# Mutations in an antibody Fv directed at Burkholderiales RepL

Target, from the replication/maintenance protein RepL of Burkholderiales: YGRMVRVLMELSDPAGEERIVRQRLTQQDIAERVGSSREMVNRVLKELSTGGYVSVRDGRHVIHRKLPAAW

Starting antibody Fv: VH: EVKLVESGGGLVKPGGSLKLSCAASGFTSIVLGESWIRQTPEKRLEWVATIDGFDDETYYPDSVKGRFTISKDNARNTLYLQMSSLRSGDTALYYCTRKLLTENLTVVWGQGTTVTVSS VL: DVLMTQTPLSLPVSLGDQASISCRSSQSLLDSEGDSDFEWYLQKPGQSPKLLIYKVSNRASGVPDRFSGSGSGTDFTLKISRVEAEDLGVYYCFQYSHSPPTFGSGTKLEIK

The site on the target takes in the N-terminal segment (Y1, G2, R3, R6 and M9), a central, largely helical surface (S36, M40, R43, V44, E47, L48, G51 and Y53) and the C-terminal loop (R65, K66 and P68 to W71). Binder residues carry the prefix VH or VL, and numbering is sequential along each chain shown. All structures and binding effects described here are predictions, and none has been measured.

The starting design has no reliably modelled position on the target. Each variant is made from the best design so far and compared with it.

## The VH loops and the target's two ends

Variant 1 combines VH K99W and VH E103Y in CDR-H3 and ranks lower than the starting design. Two charged side chains become large aromatics, but the Fv cannot be placed with confidence before or after, so no contact explains the result. Neither mutation is kept.

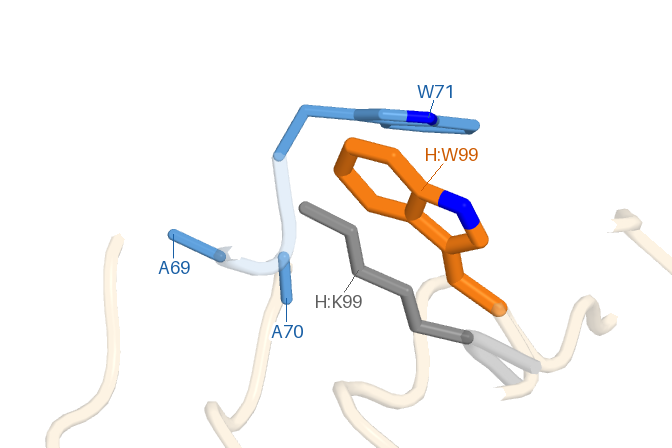
VH K99W is shown with target A69, A70 and W71, with the old side chain in gray, the new one in orange and the target residues in blue. Each close-up shows one of several predicted models, with close polar atoms joined by dashes; a bond that most other predictions lack is treated as absent in the text.

Variant 2 carries only VH L32I, in CDR-H1, and computed binding goes up. The Fv now has a defined pose, in which VH I32 rests against target Y1, P68 and A70, touching both ends of the target chain. Isoleucine matches leucine in size but branches closer to the backbone, so it may fit this junction better or steady the loop. This becomes the best design so far.

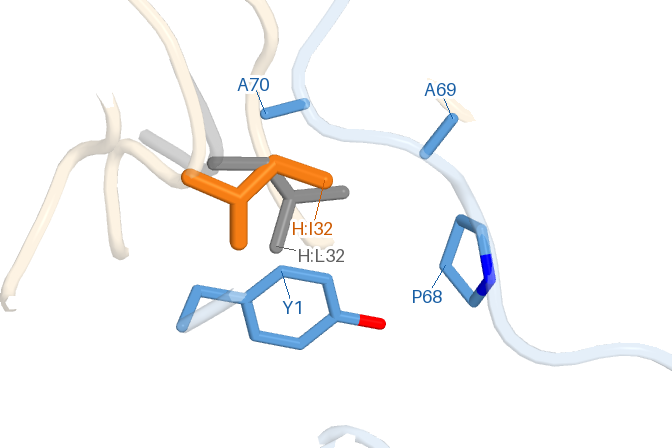
VH L32I is shown with target Y1, P68, A69 and A70.

Variant 3, with VH G33D and VH D52V, is predicted to bind more weakly. Beforehand, VH G33 in CDR-H1 just grazes target A70, while VH D52 in CDR-H2 lies against target Y1 and hydrogen-bonds to the backbone of Y1 and G2. Afterwards, the pose is uncertain. A valine side chain cannot form those bonds, and aspartate may crowd the space left by glycine, so either mutation could be responsible. Both are dropped.

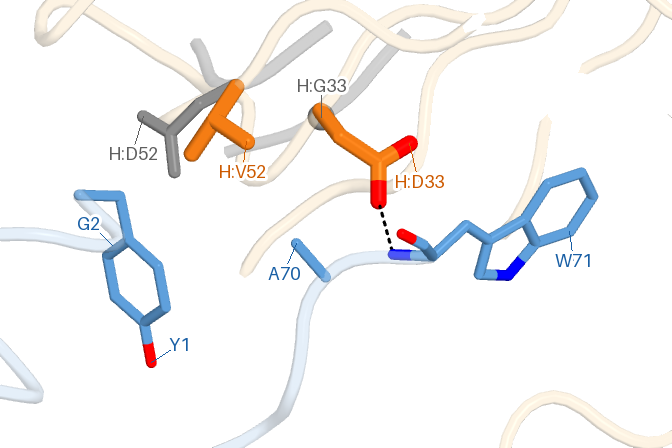
VH D52V and VH G33D appear with target Y1, G2, A70 and W71.

Variant 4 brings together VH I32V, VH D52V and VH D55W and is a poorer predicted binder. VH D55, also in CDR-H2, normally touches target R3 and hydrogen-bonds to the backbone of G2 and R3. The variant thus removes two carboxylates from the target's N-terminus and shortens the side chain that bridges target Y1, P68 and A70. No dependable pose remains to separate these effects, and the set is discarded.

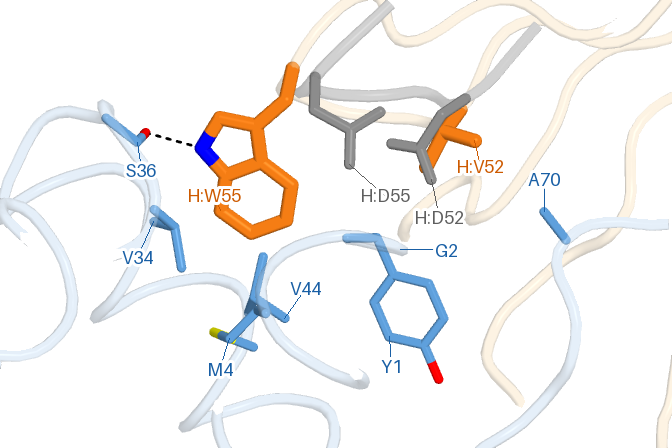
VH D55W and VH D52V are drawn with target residues including Y1, G2, M4 and V34.

Variant 5 pairs VH F54M with VH K99V, and computed binding goes down sharply. In the best design so far, VH F54 in CDR-H2 sits against target Y1, M40 and V44, and VH K99 hydrogen-bonds to the backbone of target A69 and W71. The variant has no settled placement. Valine lacks the reach and the amino group of lysine, and methionine trades a rigid ring for a flexible chain; either may contribute. Neither is retained.

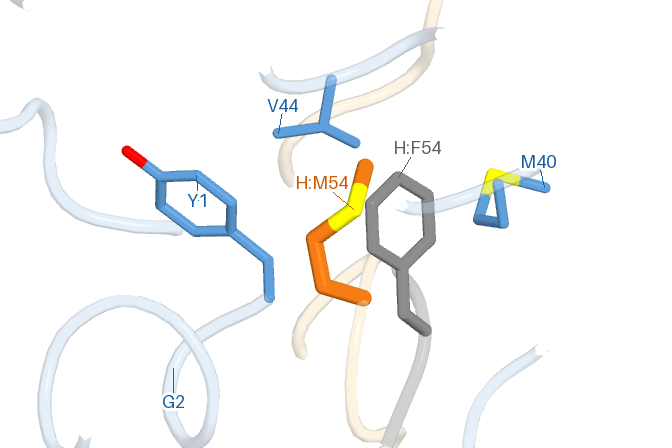
VH F54M is overlaid on the earlier design's pose, with target Y1, G2, M40 and V44.

## CDR-L1 and the VH loops

Variant 6, with VH E34Q and VL S32K, leaves predicted binding about the same. Neither position, in CDR-H1 and CDR-L1 respectively, touches the target consistently before or after, which may be why the charge changes are tolerated. Elsewhere, VH W47 gains contact with target W71, and VH E103 loses contact with target G51. The pair is not carried forward.

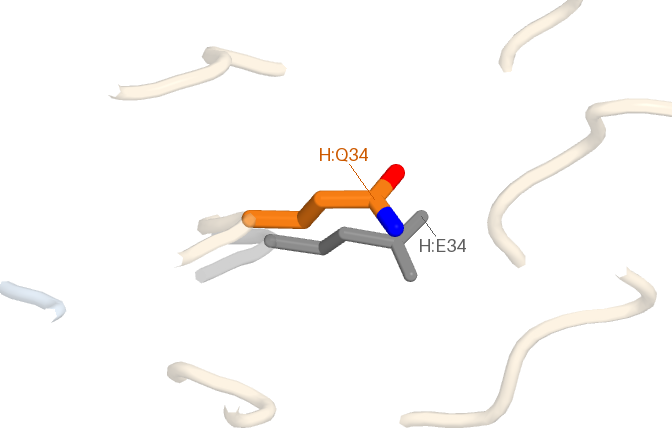
VH E34Q is shown with no target residue close enough to be drawn.

Variant 7 introduces VH D55W, VL E33H and VL D37W, a combination predicted to be damaging. VL E33 has no lasting contact to lose, but VL D37 in CDR-L1 forms a salt bridge with target K66, and VH D55 bonds to the target's N-terminal backbone. With tryptophans in place of both aspartates, the complex is no longer modelled reliably. Bulky, neutral rings probably suit these polar partners poorly. The best design so far is still variant 2.

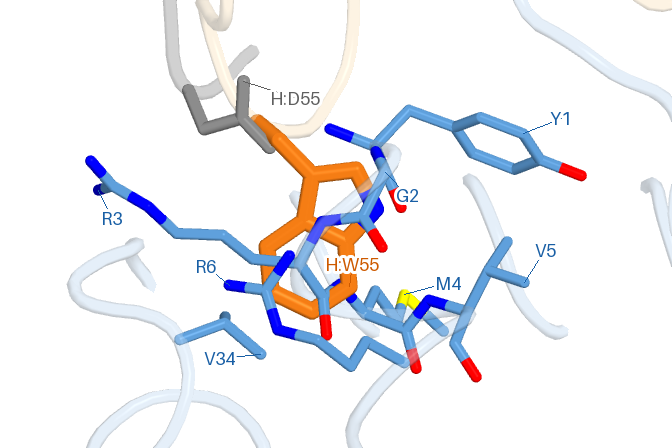
VH D55W is overlaid on the earlier design's pose, with target Y1 to R6 and V34.

Variant 8 contains VH L101T and VL D37W and ranks far lower. VH L101 in CDR-H3 originally lies on target E47 and L48, where the smaller, more polar threonine would be expected to cover less of the helix. The acidic partner of target K66 is also removed again. The resulting pose is too uncertain to show which loss matters more, and both mutations are set aside.

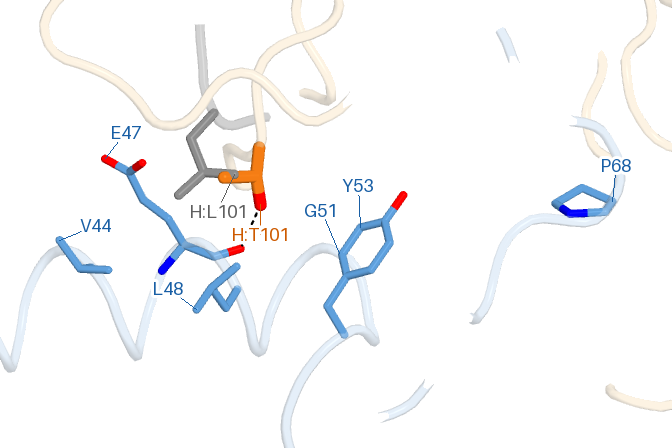
VH L101T appears with target V44, E47, L48, G51, Y53 and P68.

## The helical face around target M40 to E47

Variant 9, carrying VH F54I and VL E33D, is predicted to bind more tightly. VH I54 keeps the phenylalanine's contacts with target Y1 and M40 but gives up V44, and VH E103 loses its contact with target G51. VL position 33 stays acidic, without a persistent contact in either form. These contacts do not explain the gain, although they suggest that VH position 54 does not need an aromatic ring. Both mutations enter the best design so far.

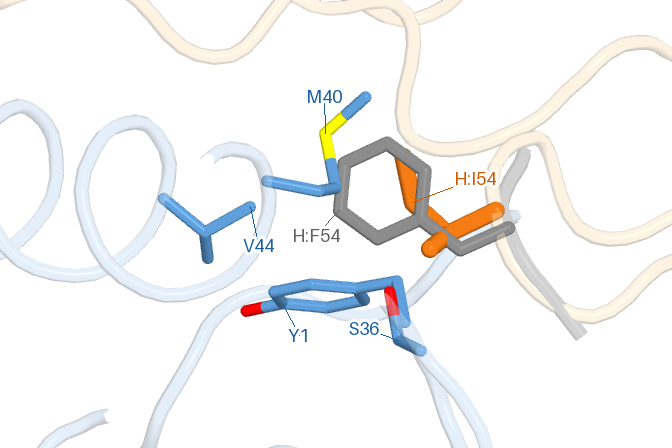
VH F54I is shown with target Y1, S36, M40 and V44.

With VH I30V and VH D55Q, in variant 10, computed binding goes down. VH I30 in CDR-H1 spans target R43, V44 and E47, whereas the shorter valine misses V44. VH D55 by now hydrogen-bonds to the backbone of target Y1, G2 and R3; glutamine touches Y1 and R3 but keeps only the bonds to Y1 and G2. Nearby, VH I54 picks up target V44, and VH L101 exchanges target V44 for P68. Thinner coverage of the helix or the missing carboxylate could account for the decline, and neither mutation is kept.

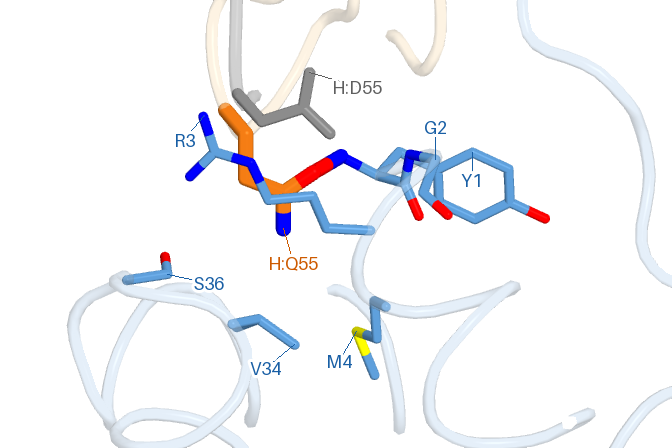
VH D55Q is drawn with target Y1, G2, R3, M4, V34 and S36.

Variant 11 combines VH I30L, VH Y59E and VH E103G and is a better predicted binder. VH L30 keeps target R43 and V44 and reaches M40 instead of E47, a plausible match for a hydrophobic side chain. In CDR-H2, VH E59 lies against target W71, which the tyrosine only brushes. VH G103 gives up the glutamate's packing against target T50 and merely skims E47, T50 and G51. VL D35 and VL K55 also gain hydrogen bonds to the backbone of target K66. No single mutation can be credited, and all three are carried forward.

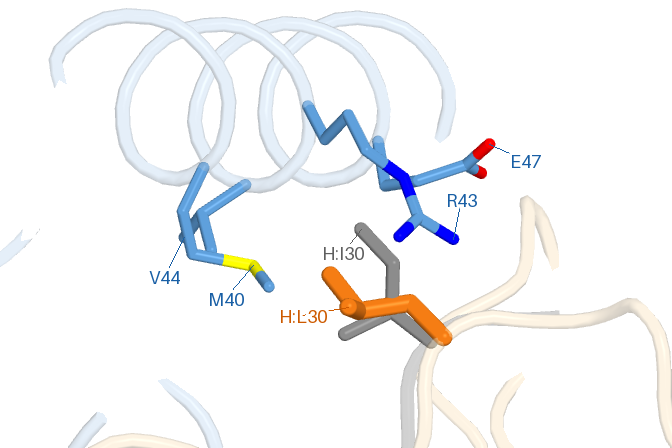
VH I30L is shown with target M40, R43, V44 and E47.

Variant 12 makes the single mutation VH V31I, which is predicted to be tolerated, with no clear change in binding. Neither side chain engages the target steadily from this CDR-H1 position, so the extra carbon probably has little to act on. VH L30 loses target M40 and VH I32 loses target A70, without evident cost. Variant 11 remains the best design so far.

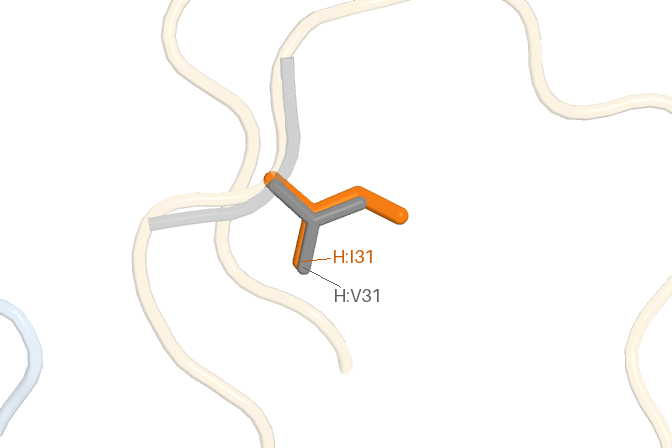
VH V31I appears with no target residue near enough to be drawn.

## The C-terminal loop around target K66 and W71

Variant 13 introduces VH E34Q, VL L30V and VL P101L, which together are predicted to be advantageous. In CDR-L3, VL L101 contacts target W71, as the proline does. VH position 34 goes from no stable contact to a light touch on W71, while VL position 30 has no regular partner in either form. VH S35 and the framework residue VH I37 now also meet target W71. The indole may therefore sit more snugly between the two domains, although the responsible mutation is not isolated. This becomes the best design so far.

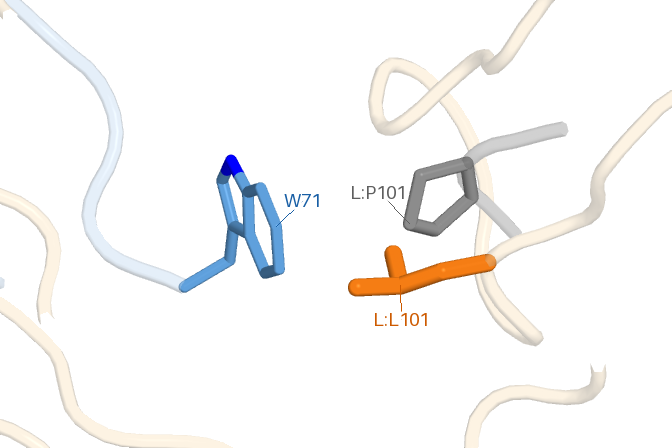
VL P101L is shown with target W71.

Variant 14, with VH D52V, VH K99M and VL Y96D, is predicted to bind far more weakly. Before mutation, VH D52 bonds to the backbone of target Y1 and G2, VH K99 bonds to that of target A69 and flanks W71, and VL Y96 in CDR-L3 covers target A69 and W71. The variant cannot be positioned reliably. Likely causes are the loss of hydrogen bonds at both ends of the target and a charge replacing an aromatic wall beside the indole. All three mutations are discarded.

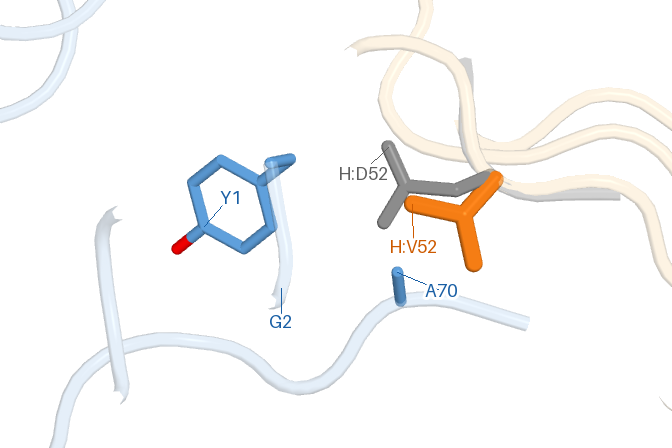
VH D52V is overlaid on the earlier design's pose, with target Y1, G2 and A70.

Variant 15 carries VL K55I in CDR-L2 and ranks about level with the best design so far. The lysine hydrogen-bonds to the backbone of target K66 but holds a positive charge near target R65. Isoleucine removes both features and leans on K66, so the effects may cancel. In addition, VL D33 gains a salt bridge with target K66, VH I32 and VH L101 gain target P68, and VH I32 loses target A70. The mutation is not adopted.

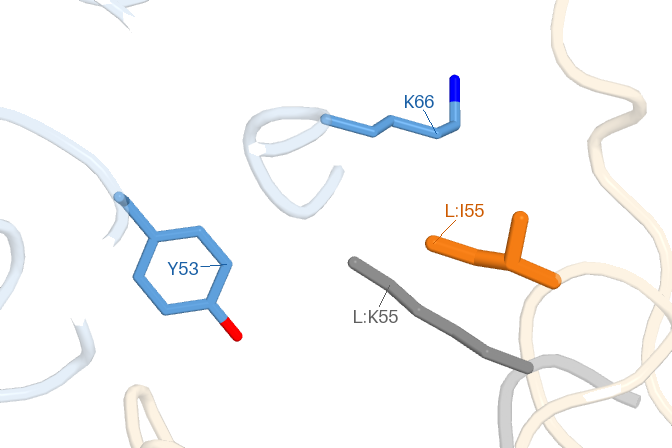
VL K55I is drawn with target Y53 and K66.

## The interface as a whole

The best design overall is variant 13, which ranks far higher than the start and has a confidently predicted interface. It carries I30L, L32I, E34Q, F54I, Y59E and E103G in VH, and L30V, E33D and P101L in VL.

Final design: VH: EVKLVESGGGLVKPGGSLKLSCAASGFTSLVIGQSWIRQTPEKRLEWVATIDGIDDETEYPDSVKGRFTISKDNARNTLYLQMSSLRSGDTALYYCTRKLLTGNLTVVWGQGTTVTVSS VL: DVLMTQTPLSLPVSLGDQASISCRSSQSLVDSDGDSDFEWYLQKPGQSPKLLIYKVSNRASGVPDRFSGSGSGTDFTLKISRVEAEDLGVYYCFQYSHSPLTFGSGTKLEIK

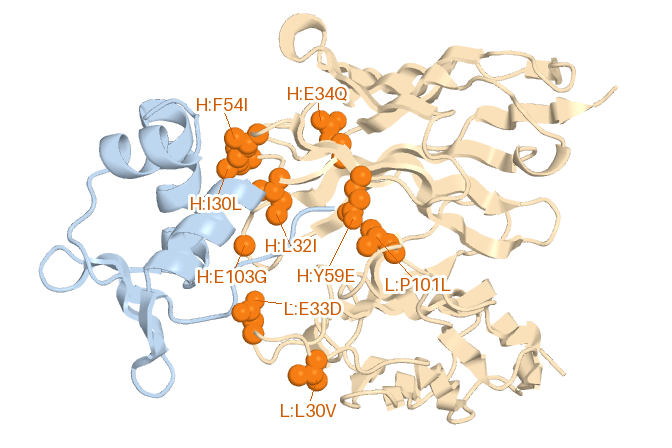
The whole final complex is shown with the target in pale blue, the binder in pale orange and the side chains that differ from the start as orange spheres.

At the target's N-terminus, the predictions favor acidic side chains in CDR-H2. VH D52 and VH D55 between them hydrogen-bond to the backbone of target Y1 to R3, and VH E57, which is never varied, forms salt bridges with target R3 and R6. Between target Y1 and A70 they favor isoleucine at VH position 32, the only gain traced to a single mutation. Along the helical face, the preferred design uses aliphatic side chains: VH L30 on target R43 and V44, VH I54 on M40 and nearby Y1, and VH L101 on E47 and L48.

At the C-terminus, the predictions favor a close-fitting, largely nonpolar pocket for target W71, lined by S35, I37, T50, K99 and V107 of VH and by F94, Y96 and L101 of VL. VH K99 also bonds to the backbone of target A69. Target K66 is met by the aspartates of CDR-L1, with salt bridges from VL D31 and VL D37.

The models argue against hydrophobic or aromatic replacements for VH D52, VH D55, VH K99 and VL D37, and against small polar or charged replacements for VH L101 and VL Y96. Every variant with such a change ranks lower, but each contains other mutations too, so the predicted cost at any one position remains an inference.